Scientist: The target is an RHS repeat domain-containing protein from Oceanospirillum beijerinckii, possibly just one domain of it: MQVQTNQQLPVSFRYDAQGRISQRITHLEDSEKPNIRTWYYDDNGEQPVRIQWEDGTSSQFEYDVEGNLVSTVNPAGHSERYQYGAFDKLIQSTDPLGASTFYFYNKEGEFSGVANS

The starting design is a 92-residue minibinder: MIEDVAARKDGDKVILDIIDDNGLIDTVRIEGDKAYKIDPVTGEVKEPVRDVEVLKNSKDELLVRIRTRDGKIFLVRVDMKDLEKVVIELLN

What is the site like?

Colleague: The target's strands present hydrophobic F13, Y15, W39 and F61, with I21 and P48 in loops and charges at R20, R24, R37 and E46. The binder meets them with its first three strands and a loop. Nothing here is measured: structures and effects alike are computed. Each mutant of the binder is compared with the incumbent, the best design so far.

Scientist: Binder D4 salt-bridges target R24 and lies against F13, while binder P40 rests on target R20 and E46. How would you characterise D4W with P40S?

Colleague: Very unfavourable: predicted binding drops sharply. W4 reaches target N6, V11 and F13, but S40 only grazes its neighbours. The added aromatic contact probably cannot repay the lost salt bridge and proline packing.

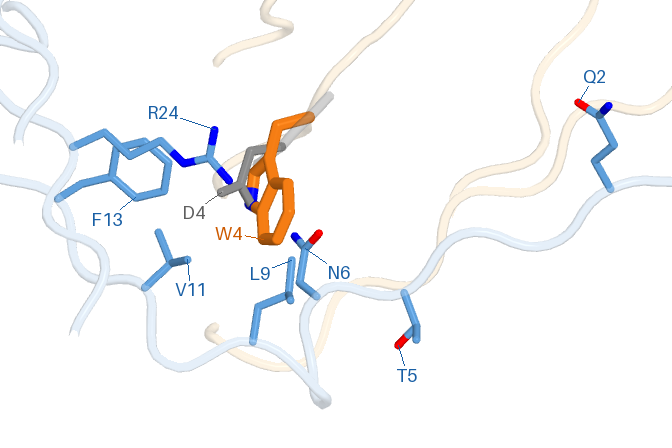
D4W beside target V11, F13 and R24, with the old side chain gray, the new one orange and target residues blue. Here and below, any dashes link polar atoms that lie close in one sampled model; the description keeps to bonds found in a majority of the models.

Scientist: I19 nestles against target F13, I21 and W39, and V41 against target Q18 and R20. Are I19F and V41W bad news?

Colleague: Yes, modelled binding suffers badly, and no reliable complex emerges. Either larger ring might crowd its surroundings.

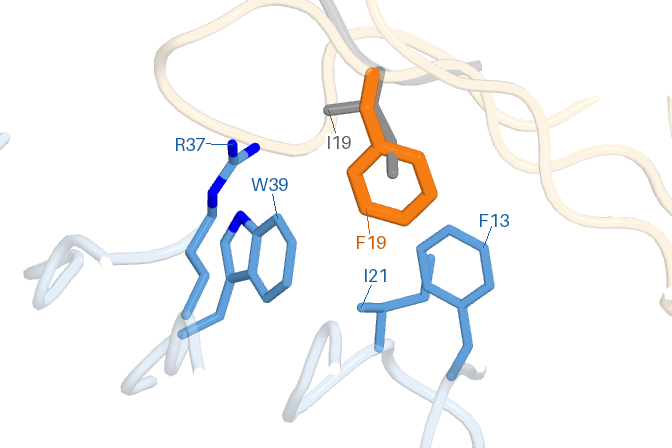
I19F overlaid on the incumbent's pose, near target F13, I21 and W39.

Scientist: A6 touches target F13, and D39 sits against target E46. Would you expect A6M with D39E to destabilise the complex?

Colleague: Yes, severe destabilisation is predicted, leaving the binder's position uncertain. Methionine may need too much room, and glutamate keeps one negative charge facing another.

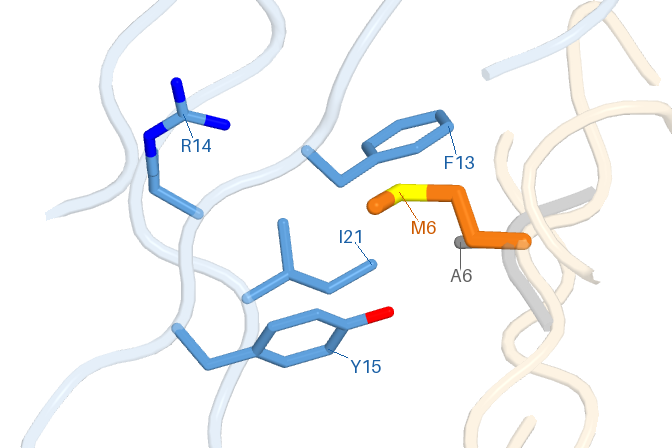
A6M overlaid on the incumbent's pose, near target F13 and Y15.

Scientist: V41 contacts target Q18 and R20, while V86 has no lasting contact. How would binding shift with V41L and V86M?

Colleague: It is predicted to weaken greatly, with no dependable arrangement. Valine's compact shape may matter, though V86M could also disturb the binder's own strand.

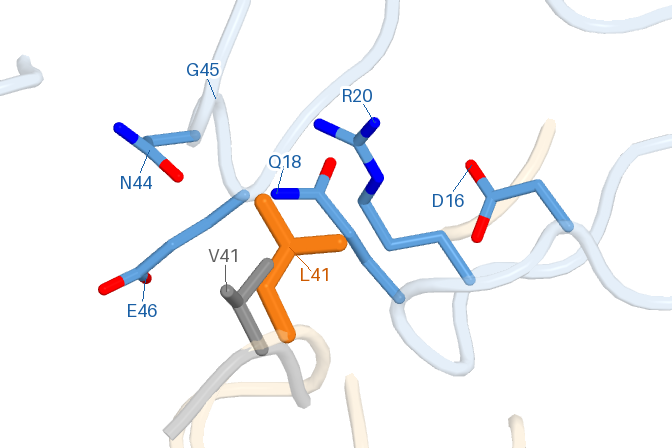
V41L overlaid on the incumbent's pose, near target Q18 and R20.

Scientist: A7 brushes target Y15, and E84 has no steady partner. Briefly, A7P with E84I?

Colleague: They heavily impair predicted binding, and the docking is unclear. Proline lacks a backbone NH and could disrupt the first strand.

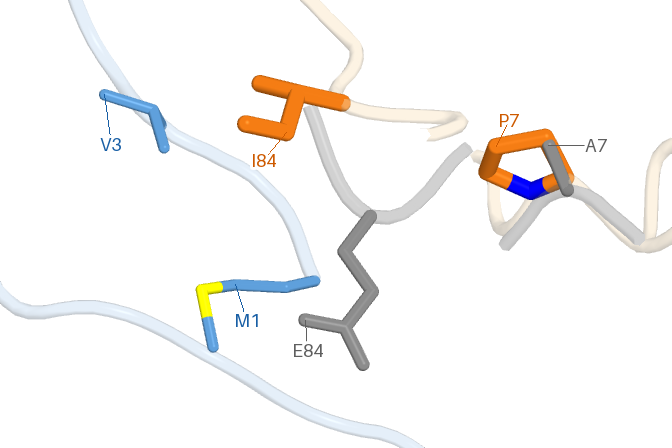
E84I and A7P overlaid on the incumbent's pose, with target M1 and V3.

Scientist: N22 skims target I51, W53 and F61. What is the effect of N22D with E84Q, at that unpartnered loop position?

Colleague: Strongly unfavourable, by prediction, without a trustworthy pose. A charge beside hydrophobic side chains may be costly.

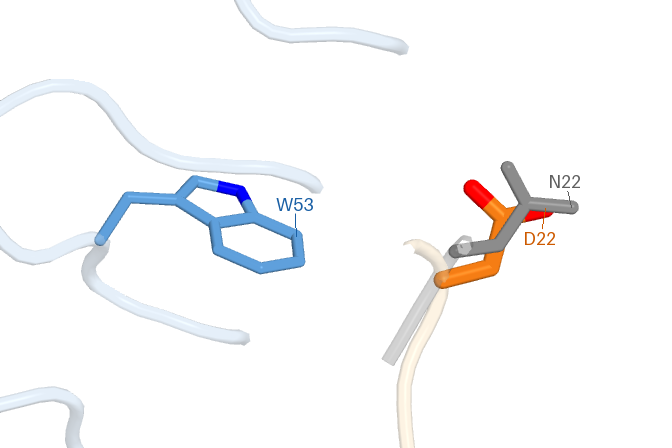
N22D overlaid on the incumbent's pose, near target W53.

Scientist: I25 leans on target W39, and its backbone hydrogen-bonds to target Q47. Is I25E with E84K bad news?

Colleague: Yes, computed binding falls steeply, and the binder finds no clear seat. Position 25 plausibly needs a nonpolar side chain.

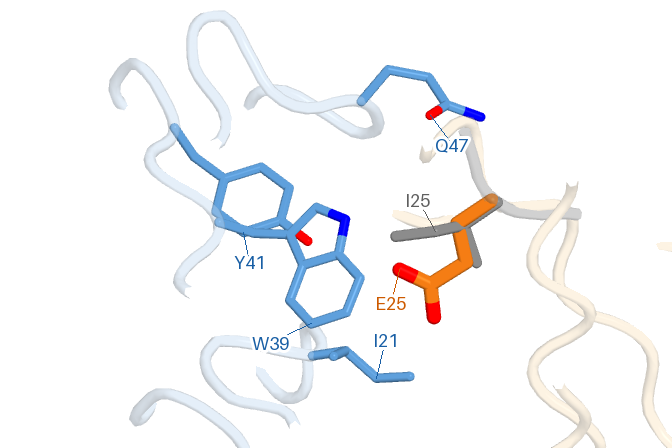
I25E overlaid on the incumbent's pose, near target I21, W39 and Q47.

Scientist: Binder K46 salt-bridges target E46. Would K46F with E84Q destabilise the complex?

Colleague: Yes, greatly, according to the prediction, which settles on no firm pose. Phenylalanine cannot pair with that charge, but E84Q remains a suspect too.

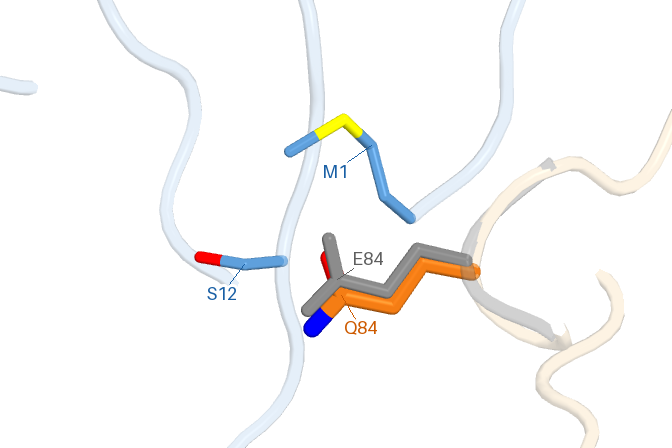
E84Q overlaid on the incumbent's pose, near target M1 and S12.

Scientist: D4 and A6 both touch target F13, and D4 also pairs with target R24. How would binding shift with D4Y and A6M?

Colleague: It is expected to weaken drastically, with the placement unresolved. Both add bulk, and tyrosine gives up the salt bridge.

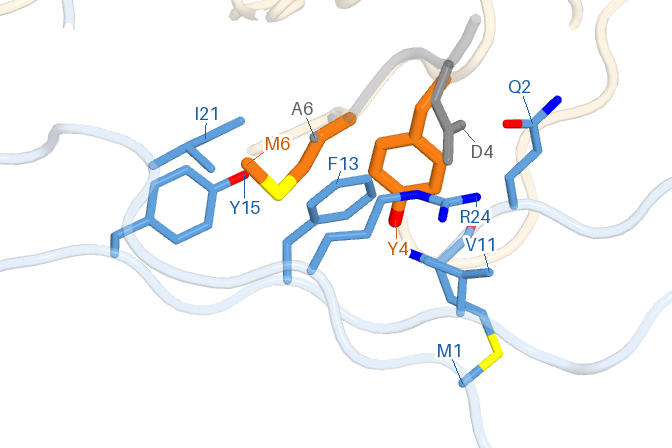
D4Y and A6M overlaid on the incumbent's pose, near target F13, Y15 and R24.

Scientist: Briefly, D4S and A6L, at those same contacts?

Colleague: They badly impair modelled binding and yield no convincing complex. Small or large, each D4 replacement loses the charge, a plausible common cause, although leucine may also crowd position 6.

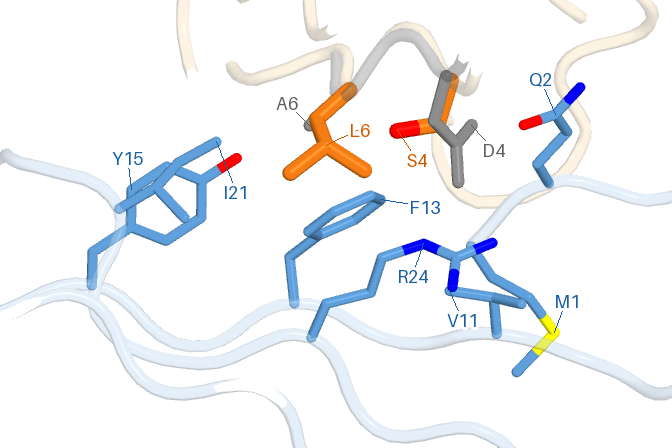
D4S and A6L overlaid on the incumbent's pose, near target F13, Y15 and R24.

Scientist: E3 salt-bridges target R37, and V41 sits on target Q18 and R20. How would you characterise E3V with V41A?

Colleague: Very unfavourable for predicted binding, with an uncertain pose. A charge pair goes, and alanine offers less packing. Larger and smaller residues at 41 both fare poorly, though never tested alone.

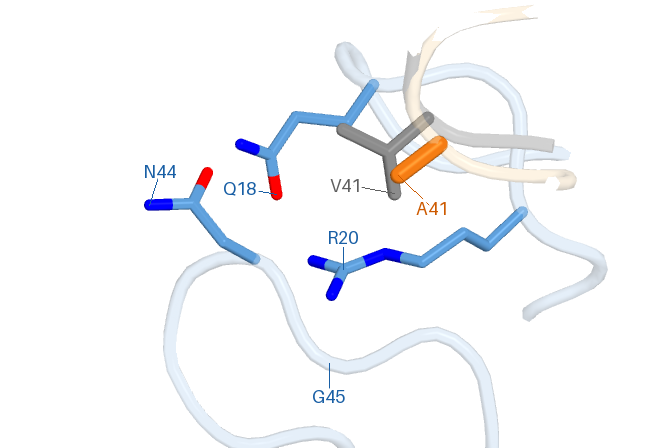
V41A overlaid on the incumbent's pose, near target Q18 and R20.

Scientist: Neither L83 nor E84 steadily touches the target. Are L83M and E84M bad news?

Colleague: Yes, predicted binding plunges, and no reliable docking remains. The incumbent's contacts don't explain it.

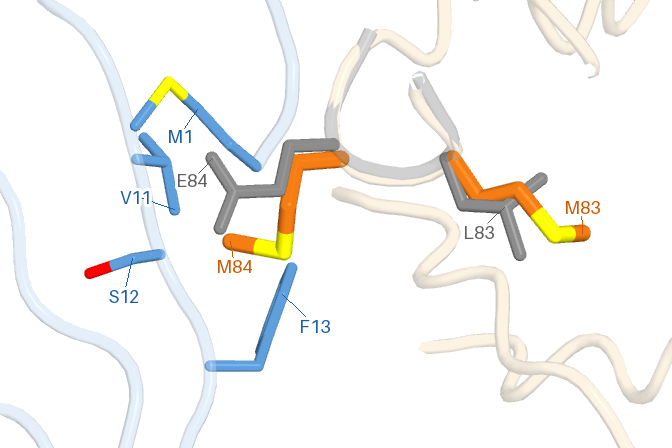
E84M and L83M overlaid on the incumbent's pose, near target V11, S12 and F13.

Scientist: Would E3V, at the bridge to target R37, destabilise the complex alongside Y36F, which has no regular contact?

Colleague: Yes, the complex is predicted to be far less stable, its geometry unclear. Both E3V mutants remove that salt bridge, which suggests it matters.

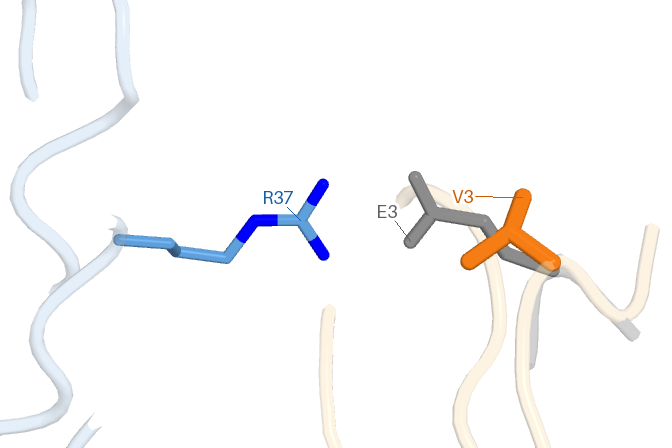
E3V overlaid on the incumbent's pose, near target R37.

Scientist: A6 rests on target F13, and D21 grazes target W53. How would binding shift with A6D and D21S?

Colleague: It would weaken greatly, the prediction says. D6 keeps F13 and hydrogen-bonds to target Y15, and S21 still grazes W53. However, the binder moves and its P40 loses target R20. Anything larger than alanine may fit poorly here.

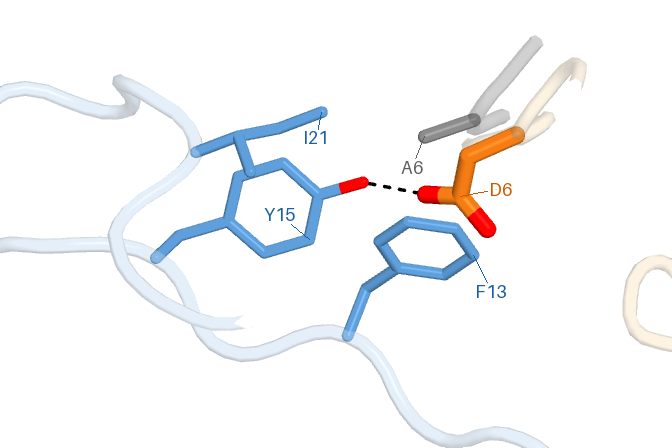
A6D beside target F13, Y15 and I21.

Scientist: R8 lies on target Y15 and hydrogen-bonds to the target's G19 backbone, while L24 meets target P48 and F61. Briefly, R8I with L24I?

Colleague: They sharply impair computed binding, leaving no credible pose. Isoleucine's side chain cannot make arginine's hydrogen bond, and its earlier branching may fit worse at 24.

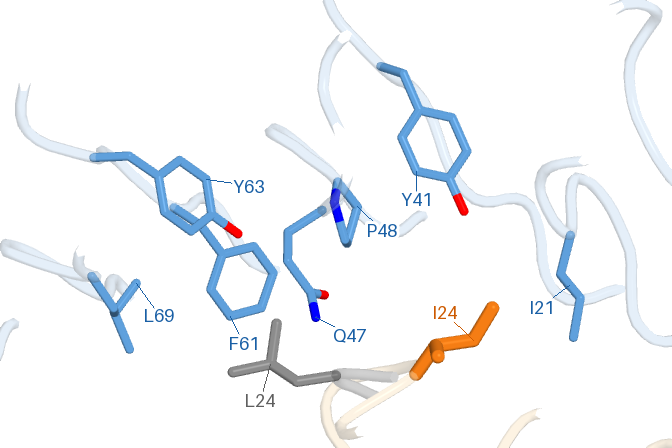
L24I overlaid on the incumbent's pose, near target P48, F61 and L69.

Scientist: D39 presses against the like-charged target E46, and F74 makes no steady contact. What is the effect of D39N with F74Y?

Colleague: Favourable: predicted binding improves, and this mutant becomes the incumbent. N39 stays against E46 and now hydrogen-bonds to it, while Y74 has no lasting partner. Removing the repulsion that D39E retains is the likely reason, though neither mutation is isolated.

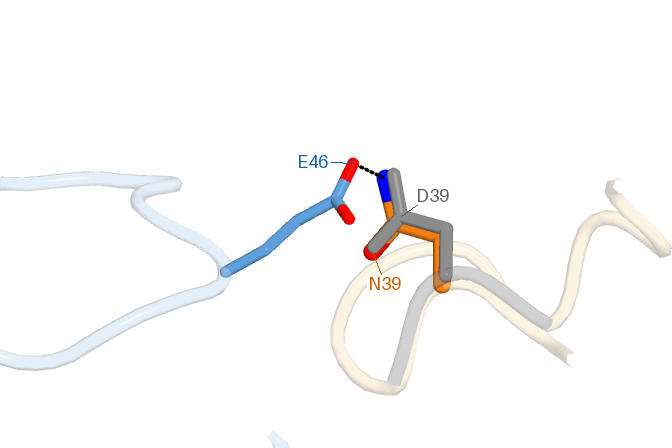
D39N beside target E46.

Scientist: D17 touches target I21, while I25 contacts target W39 and, through its backbone, Q47. Are D17N and I25P bad news for the new incumbent?

Colleague: No, good news: predicted binding rises, and both are kept. N17 stays on target I21. P25 trades W39 for target I21 and P48, preserving the backbone bond to Q47. Binder L24 gains target L69, and binder E84 now touches and hydrogen-bonds to target S12. Meanwhile, binder I19 loses target F13, and N39 loses its hydrogen bond. A neutral amide and a compact nonpolar ring may suit this hydrophobic patch, but their contributions can't be separated.

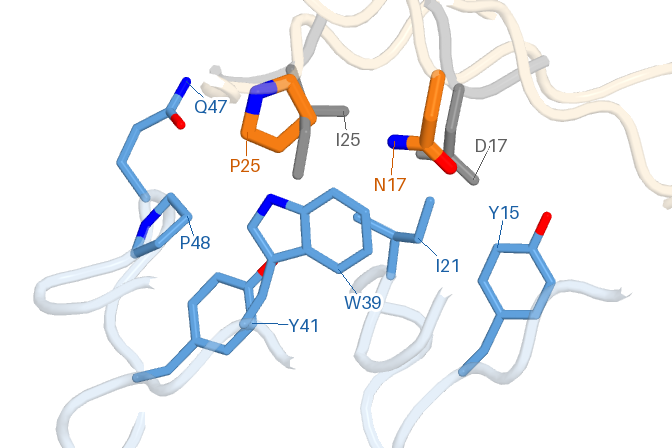
I25P and D17N beside target I21, W39, Q47 and P48.

Scientist: Which design is best overall?

Colleague: That last mutant, carrying D17N, I25P, D39N and F74Y. It outranks the start, and its interface is confidently predicted: MIEDVAARKDGDKVILNIIDDNGLPDTVRIEGDKAYKINPVTGEVKEPVRDVEVLKNSKDELLVRIRTRDGKIYLVRVDMKDLEKVVIELLN

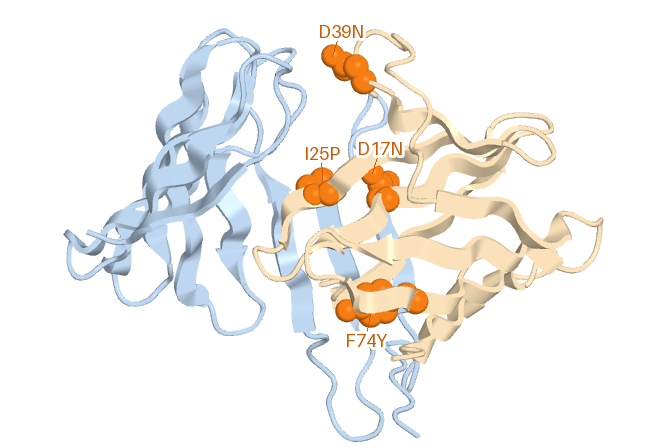
The final complex, with the target pale blue, the binder pale orange and side chains differing from the start as orange spheres.

Scientist: So what does this target want from a binder?

Colleague: The predictions favor complementary charges: binder E3, D4 and K46 facing target R37, R24 and E46, respectively. They favor a neutral amide at binder 39, beside that same glutamate, and probably at 17, beside target I21. Binder R8 supplies a long hydrogen-bond donor that crosses target Y15 to G19.

The packing side chains are nonpolar and modest in size: binder A6 on target F13, I19 on W39, L24 on P48, F61 and L69, P25 on I21 and P48, and P40 and V41 on R20. Backbone hydrogen bonds run from binder G23 and P25 to target W39 and Q47, and binder E84 adds a polar contact with target S12.

Since every mutant carries two mutations, single-position lessons are tentative. Still, the predictions argue against breaking the salt bridges, adding bulk at 6, 19 or 41, and placing acids beside target E46 or the hydrophobic patch.